A surface crowded with carboxylates is costly to bury unless a binder replaces the hydrogen bonds that water supplied. The site studied here, on an N-acetyltransferase from Romboutsia, posed this problem, with acidic residues interspersed among nonpolar and basic ones. The binder was a 112-residue nanobody. All structures and outcomes were computed, and none was measured in an assay.

Target sequence: MSLLNLRKVTYEDCYLLFKWINDEAVRKNSFNSENIDIQEHKLWLKKKLQEENTKLYIILKDDCDVGVIRIEKNQEEYIISYSIAREFRGQKIGKQILIYIKEFMKGKKLVGLVKHDNIASIKAFEGAGYKKIIEKEYIKFVSI

Starting nanobody: EVQLVESGGGLVQAGGSLRLSCVASGIINKYHGQAWYRQPPGNERDWVATIYGKYPLYADSVKGRFTVSRDNAKNTLYLQMNSLEPEDTATYYCWDSRRGIWGQGTLVTVSS

This is the structural model for those sequences.
């Protein structure tokens, strides 16, 4: 059994997260594909860490920092977004975390919004058993 | 939990070099986020460099002068500081993603 776990993000993770979020593949697969300025990132992180409805976690696998997942409560839905560090892609960690988070947040409606051309994320959500709803601007995945 | 001990600081003239070490008491690997910070006298702690895997990232003020590296067999993170300037004077701290407490740091003083 894989040793997946989560640890809460603190502001000390700021520059690790900055390094990850400006990775070319991460930018390409996000709805905002432009690189993020460091001052914008610092302000964004401070704000997110103070928001009651937002949870940020570092994804741990076998005691390695392998990615980050954000969970934002929007009324009765929890919008999730995740990214996996470059060095750990292609190991199905995306699928594994999406399965993990369904149990971690059992009883909550999880929602992922994915660009039509983000094949890796689509396969991860499908493999994790999320319901696929194709919309014009994106593909919506729901945990139910 | 990882405990970190910084060393290698001292007094150096402008233009000189120093190499700082950060020894971890627990197991670390290249897939722990690790970083160097510095706190100039009377000022806030500033980020210097971060390493994760083999891809370092540097603050603009130190690019081209400082190099972060690690030796996993020795559980040690390094900061090679070249072309030192008086503005580099600070207490230097290391950070590892497994710890939430800063160590005592190592003082670097750069004289003109």
């Amino acid at each position: 059994m894989s040793l997946l776990n989560l640890r809460k993000v603190t502001y000390e993770d700021c520059y690790l997260l900055f390094k990850w979020i400006n990775d070319e593949a991460v930018r390409k697969n996000s709805f905002n594909s432009e690189n993020i300025d460091i001052q914008e990132h610092k302000l964004w992180l401070k704000k997110k860490l103070q928001e009651e409805n937002t949870k940020l976690y570092i994804i741990l696998k076998d005691d390695c920092d392998v990615g980050v997942i954000r969970i934002e409560k929007n009324q009765e839905e929890y919008i999730i977004s995740y990214s996996i560090a470059r060095e750990f892609r292609g190991q199905k960690i995306g699928k594994q975390i999406l399965i993990y988070i369904k149990e971690f947040m059992k009883g909550k409606k999880l929602v992922g919004l994915v660009k039509h051309d983000n094949i890796a994320s689509i396969k991860a959500f499908e493999g994790a058993g999320y319901k696929k709803i194709i919309e014009k601007e994106y593909i919506k995945f729901v945990s139910i | 939990e990882v405990q970190l001990v910084e060393s290698g600081g001292g007094l150096v003239q402008a233009g000189g070099s120093l190499r700082l070490s950060c020894v971890a008491s627990g197991i670390i690997n290249k897939y722990h986020g690790q970083a160097w910070y510095r706190q100039p006298p009377g000022n806030e702690r500033d980020w210097v460099a971060t390493i994760y895997g083999k891809y370092p990232l540097y603050a603009d003020s130190v690019k081209g002068r400082f190099t972060v590296s690690r030796d996993n067999a020795k559980n040690t993170l390094y900061l090679q500081m070249n072309s030192l300037e008086p503005e580099d004077t600070a207490t230097y701290y290391c950070w590892d993603s497994r710890r939430g407490i800063w160590g005592q740091g190592t003082l670097v003083t750069v004289s003109s």

Residues are numbered sequentially along each chain, without an antibody numbering scheme. Every swap was made in the nanobody, and each design was built from and compared with the current lead, initially the starting sequence.

## Design 1: Tyr52His

Tyr52, in CDR2, packed against target Leu16, Lys19, Trp20, Asp65, Ala85 and Glu87 and hydrogen-bonded to the Asp65 backbone. With Tyr52His, the nanobody was a far poorer predicted binder, and the swap was dropped. No reliable binding mode emerged. The smaller, more polar histidine ring probably could not fill this partly hydrophobic pocket.

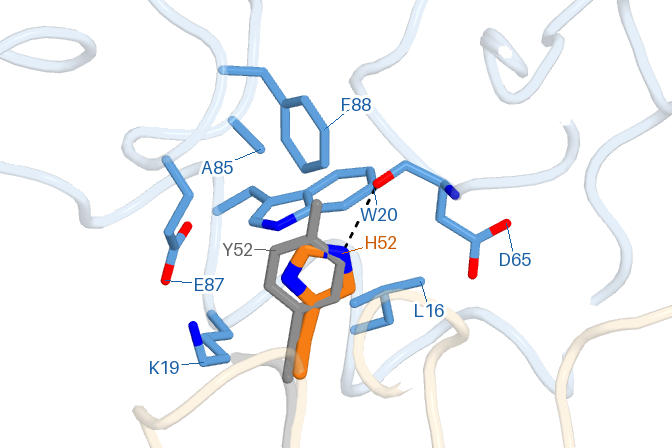
Tyr52His is shown among target Leu16, Lys19, Trp20 and Asp65, with the old side chain in gray, the new one in orange and target residues in blue. In every panel, a dashed line is a polar contact in that particular model; the description keeps to bonds found in a majority of the models.

## Design 2: Arg98Ile

Arg98, in CDR3, formed salt bridges with target Asp63 and Asp65, packed on Asp63 and hydrogen-bonded to its backbone, while lying near the like charge of target Arg7. The calculation strongly disfavored Arg98Ile, which was discarded. The complex could not be modelled with confidence, plausibly because isoleucine offered the aspartates neither a positive charge nor a side-chain hydrogen bond.

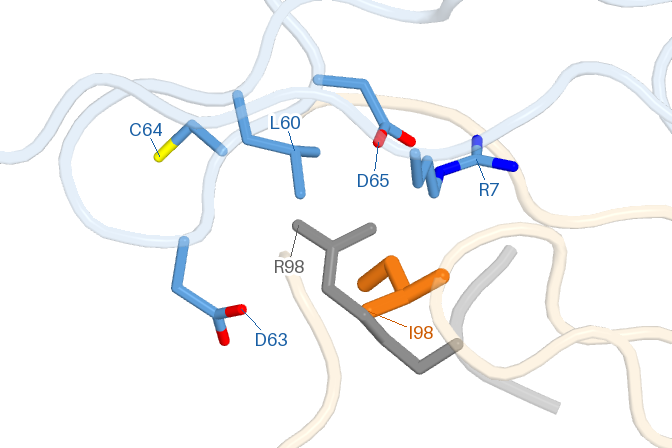
Arg98Ile is overlaid on the earlier design's pose, near target Arg7, Asp63 and Asp65.

## Design 3: Tyr52Met + Ser97Gln + Gly100His

These swaps replaced the pocket-filling Tyr52 and two CDR3 residues: Ser97, which hydrogen-bonded to target Asp65, and Gly100, which made no consistent contact. The result was a much poorer predicted binder and was not kept. Its placement was uncertain. Methionine lacks tyrosine's flat ring and hydroxyl, and glutamine may have been too long for serine's role, but the effects could not be separated.

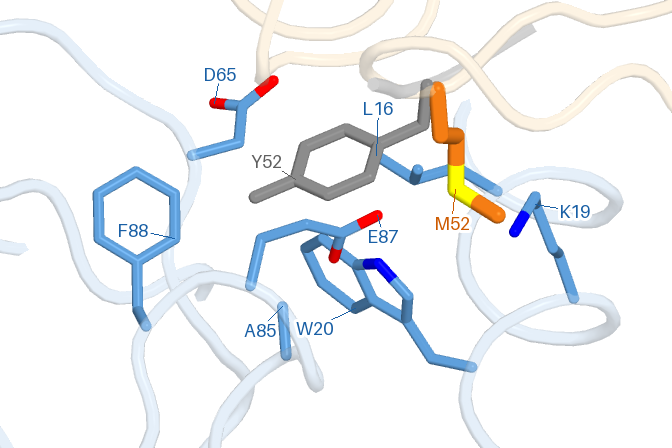
Tyr52Met is overlaid on the earlier design's pose, among target Leu16, Lys19, Trp20 and Asp65.

## Design 4: Tyr52Trp + Tyr55Phe + Arg99Asn

Tyr52 occupied its pocket, Tyr55 in CDR2 made a backbone hydrogen bond to target Lys19, and Arg99 in CDR3 had no lasting contact. This design was favored by the calculation and became the current lead, carrying all three swaps forward.

Trp52 kept the tyrosine's partners, including the hydrogen bond to the target's Asp65 backbone, and also reached target Phe88. Phe55 packed on target Lys19 and Glu87 in place of the earlier hydrogen bond, while Asn99 remained unengaged. Binder Tyr31 lost its packing on target Glu87, as did binder Tyr37 and Thr50 on target Tyr15. A fuller pocket was a reasonable explanation, although no swap was isolated.

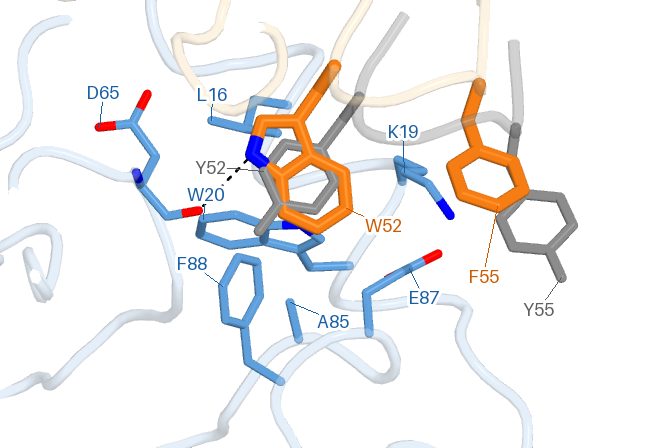
Tyr52Trp and Tyr55Phe are shown with target Leu16, Lys19, Trp20, Glu87 and Phe88.

## Design 5: Asn29Tyr + Trp52Ser + Phe55Arg

Asn29, in CDR1, only grazed target Asp63 and Cys64, whereas Trp52 filled the pocket and Phe55 lay against target Lys19 and Glu87. The combination was heavily disfavored by the calculation and was set aside. No dependable complex was obtained. Serine would have left the pocket largely empty and arginine may have repelled Lys19, though any of the swaps could have contributed.

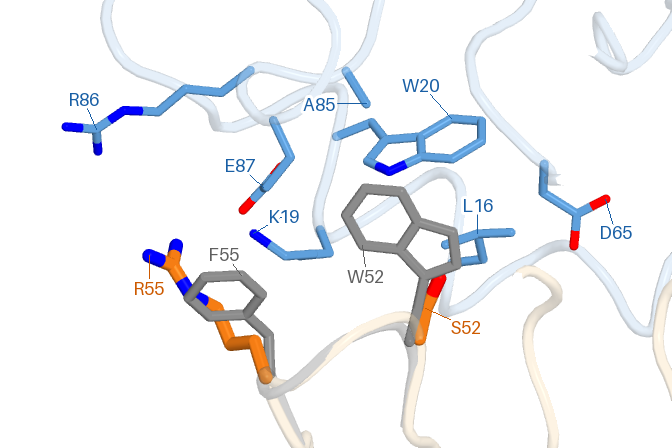
Trp52Ser and Phe55Arg are overlaid on the earlier design's pose, near target Lys19, Trp20 and Glu87.

## Design 6: Ile28Ser + Asn29Leu + Tyr31Asn

Within CDR1, Ile28 had no persistent contact and Asn29 brushed target Asp63 and Cys64. Tyr31 packed on target Cys64 and Phe88 and shared a backbone-to-backbone hydrogen bond with target Asp65. The altered loop gave a far poorer predicted binder, leaving the current lead in place. The binding mode was unresolved. Loss of the Tyr31 ring was a likely cause, but this design could not establish it.

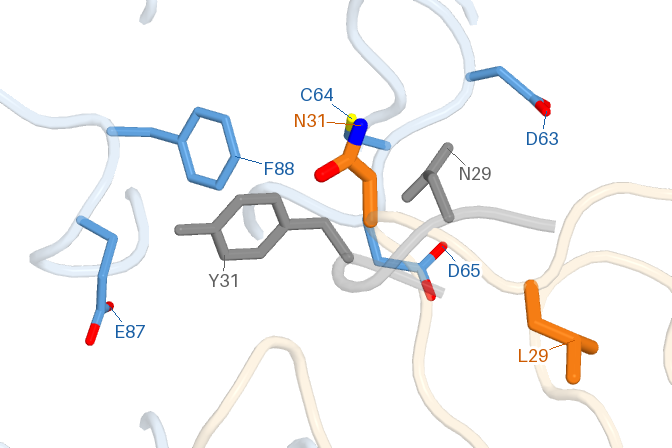
Tyr31Asn and Asn29Leu are overlaid on the earlier design's pose, beside target Asp63, Cys64 and Phe88.

## Design 7: Gly100Ala

Gly100, in CDR3, had no regular partner on the target. Gly100Ala was disfavored by the calculation and was not retained. Ala100 likewise made no consistent contact, and binder Tyr37 gained packing on target Glu12. These contacts did not explain the decline.

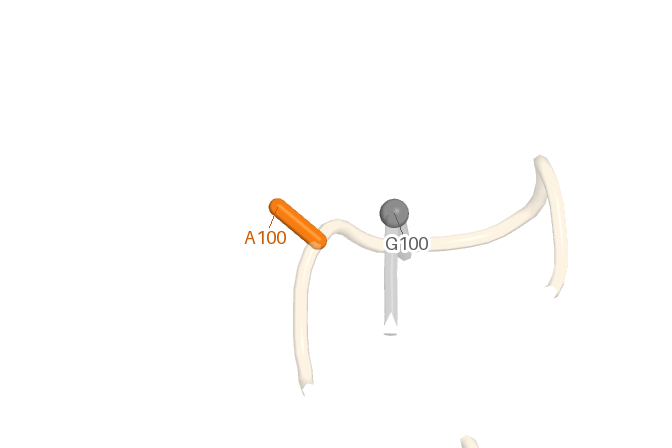
Gly100Ala is shown with no target residue close enough to draw.

## Design 8: Tyr31Asn

Here only Tyr31 was replaced, the residue lying against target Cys64 and Phe88 with its backbone bonded to target Asp65. The asparagine variant was a much poorer predicted binder and was rejected. It could not be placed reliably. Since asparagine could in principle make the same backbone bond, the loss pointed to the ring's packing, and this swap may have sufficed to explain design 6.

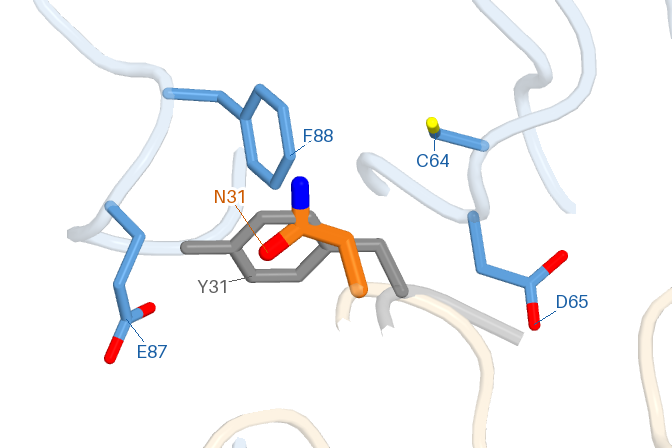
Tyr31Asn is shown near target Cys64, Asp65, Glu87 and Phe88.

## Design 9: Tyr31Ile + Phe55Trp + Trp95Ile

Tyr31 packed on target Cys64 and Phe88, Phe55 on target Lys19 and Glu87, and Trp95 of CDR3 on target Glu12 and Asp13. The calculation disfavored this set by a wide margin, and none of it was kept. The model settled on no trustworthy arrangement. Branched isoleucine may have substituted badly for flat rings at positions 31 and 95, but the larger ring at 55 could also have interfered.

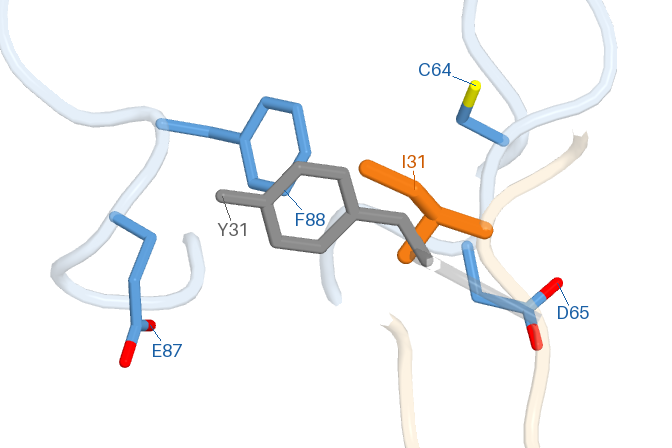
Tyr31Ile is shown beside target Cys64, Asp65, Glu87 and Phe88.

## Design 10: Tyr31Arg + Thr50Ile + Arg98Gln

In the current lead, Tyr31 covered target Cys64 and Phe88, Thr50 in CDR2 lightly touched target Tyr15 and Leu16, and Arg98 packed and formed a salt bridge with target Asp63. Swapping all three produced a far poorer predicted binder, which was abandoned. Its orientation on the target was uncertain. Losing the ring at 31 and the charge at 98 could each have mattered, and the effect of Ile50 was unknown.

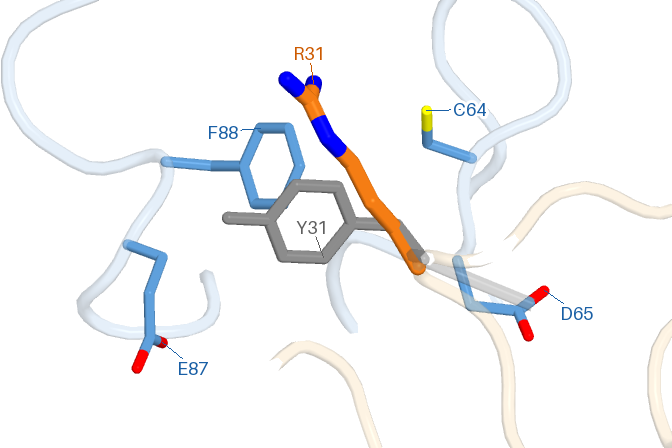
Tyr31Arg is overlaid on the earlier design's pose, near target Cys64, Asp65, Glu87 and Phe88.

## Design 11: Tyr31Trp

This swap again replaced the tyrosine resting on target Cys64 and Phe88. The design was a better predicted binder and became the current lead. Trp31 preserved that packing and the backbone hydrogen bond with target Asp65, and it restored contact with target Glu87. Taken with the asparagine, isoleucine and arginine variants, this suggested that the patch suited a broad aromatic face.

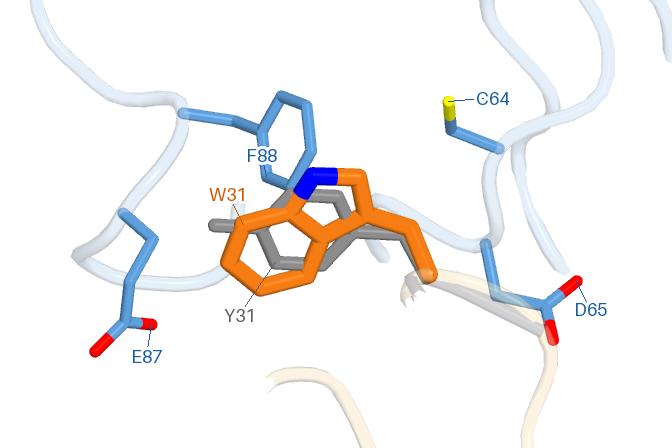
Tyr31Trp is shown against target Cys64, Asp65, Glu87 and Phe88.

## Design 12: His32Thr

His32, in CDR1, hydrogen-bonded to both the backbone and the side chain of target Asp63. His32Thr was a poorer predicted binder and was not carried forward. Thr32 only skimmed target Asp63 and Asp65. Binder Arg98 also lost its salt bridges to both aspartates and moved away from target Arg7. Threonine was probably too short to maintain this polar network.

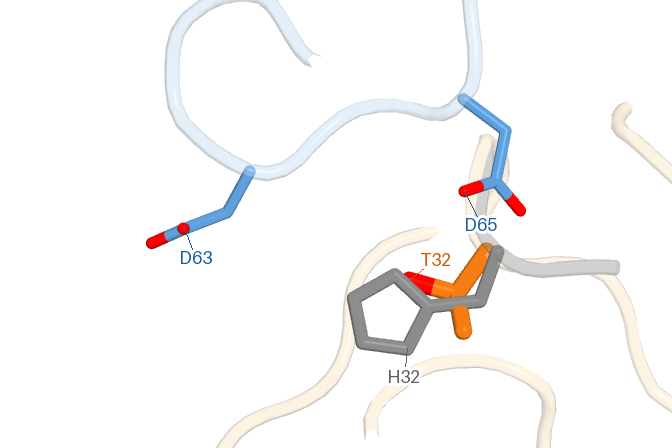
His32Thr is shown next to target Asp63 and Asp65.

## Design 13: Asn29Arg

Asn29 made only glancing contact with target Asp62, Asp63 and Cys64. Asn29Arg was strongly disfavored by the calculation, so asparagine stayed. No credible complex resulted, despite the added positive charge near aspartates. The slight original contacts did not account for this; asparagine may instead have supported the shape of CDR1.

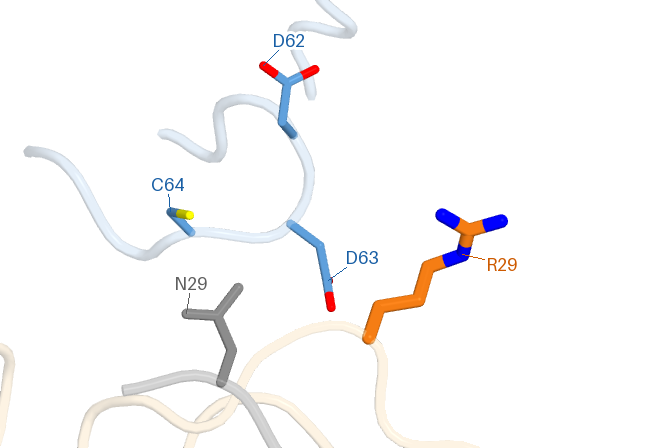
Asn29Arg is overlaid on the earlier design's pose, near target Asp62, Asp63 and Cys64.

## Design 14: Gly100Ala

Gly100, still without a consistent target contact, was swapped again, now in the presence of Trp31. The calculation rated the design about level with the current lead, which was retained. Ala100 again stayed out of the interface. Alanine thus helped in neither background, and the contacts gave no reason for the difference from design 7.

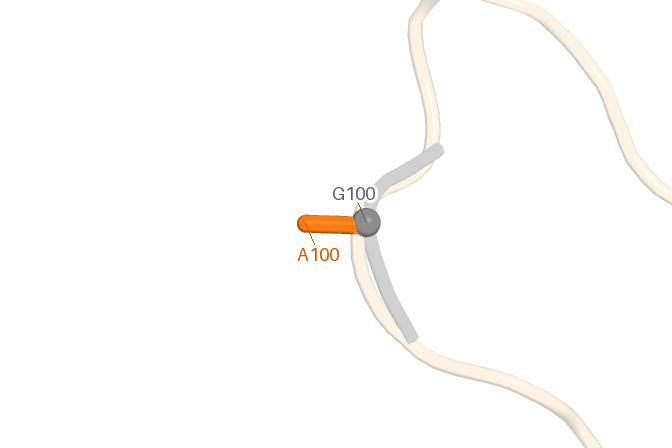
Gly100Ala is shown again, with no target residue within drawing range.

## Design 15: Pro56Thr

Pro56, in CDR2, made no sustained contact with the target. The calculation favored Pro56Thr, and this design became the current lead. Thr56 made no such contact either, but binder Thr50 regained packing on target Tyr15. Binder Phe55 lost its packing on target Glu87, and binder Arg98 lost both its hydrogen bond to the target's Asp63 backbone and its proximity to target Arg7. Removing proline's constraint may have let CDR2 settle differently, though these mixed changes offered no clear explanation.

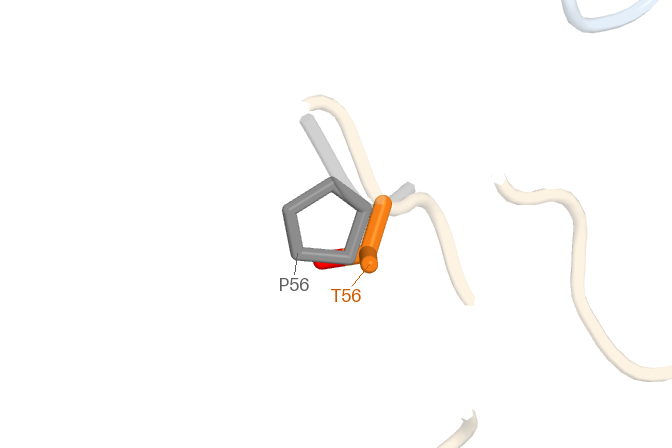
Pro56Thr is shown with no target residue near enough to include.

## Design 16: Arg98Glu

In the current lead, Arg98 made only marginal contact with target Asp63. Arg98Glu gave a far poorer predicted binder and was discarded. Glu98 had no stable contact, and binder His32 lost its hydrogen bond to the Asp63 side chain. Repulsion from the acidic loop was the likely cause. With the isoleucine and glutamine variants, this suggested that positive charge mattered here even without a persistent salt bridge.

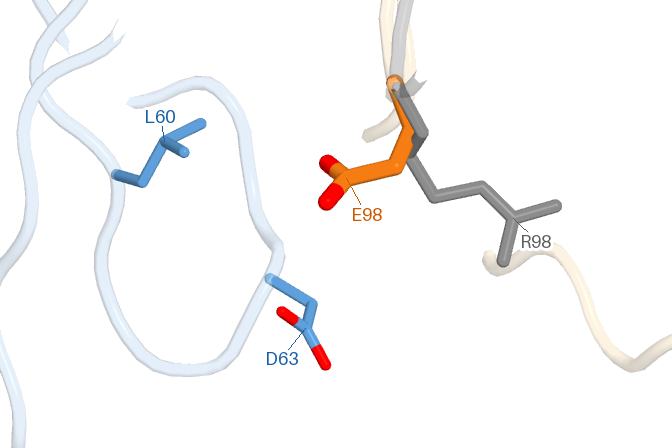
Arg98Glu is shown near target Leu60 and Asp63.

## What the predictions favored at this site

The best overall was design 15, carrying Tyr31Trp + Tyr52Trp + Tyr55Phe + Pro56Thr + Arg99Asn. It was a far better predicted binder than the starting nanobody, and its interface was modelled with confidence.

Final nanobody: EVQLVESGGGLVQAGGSLRLSCVASGIINKWHGQAWYRQPPGNERDWVATIWGKFTLYADSVKGRFTVSRDNAKNTLYLQMNSLEPEDTATYYCWDSRNGIWGQGTLVTVSS

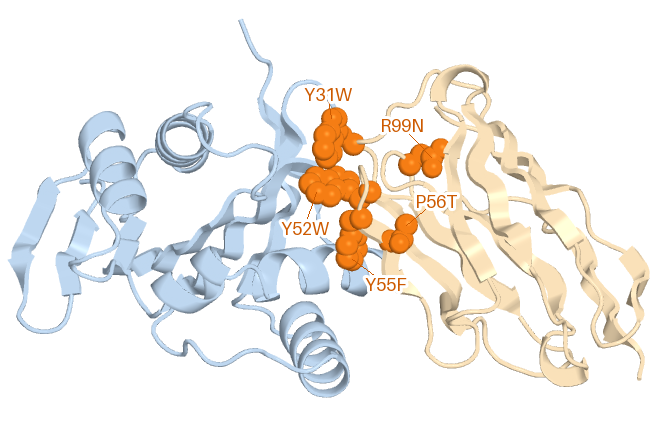
The whole final complex is shown with the target in pale blue, the binder in pale orange and the side chains that differ from the start as orange spheres.

The predictions favored large aromatic side chains at binder positions 31 and 52. Trp31 covered target Cys64, Glu87 and Phe88. Trp52, introduced only alongside other swaps, filled the pocket by target Leu16, Lys19 and Trp20 while hydrogen-bonding to the Asp65 backbone.

The target's acidic loop was best met by hydrogen bonds and positive charge: binder His32 bonded to Asp63, binder Ser97 and the backbones of Trp31 and Gly33 bonded to Asp65, and arginine was preferred at position 98. Along the target helix, binder Tyr37, Trp95 and Trp102 packed on Glu12, binder Trp47, Thr50 and Leu57 on Tyr15, and binder Phe55 on Lys19, although none of these positions was varied alone. Outside the interface, threonine was favored over proline at 56.

The calculations argued against smaller or nonaromatic residues at 31 and 52, threonine at 32, and neutral or acidic residues at 98. Every design that replaced Asn29 was also disfavored, including one with arginine alone, so the site's acidity did not make added positive charge a general remedy.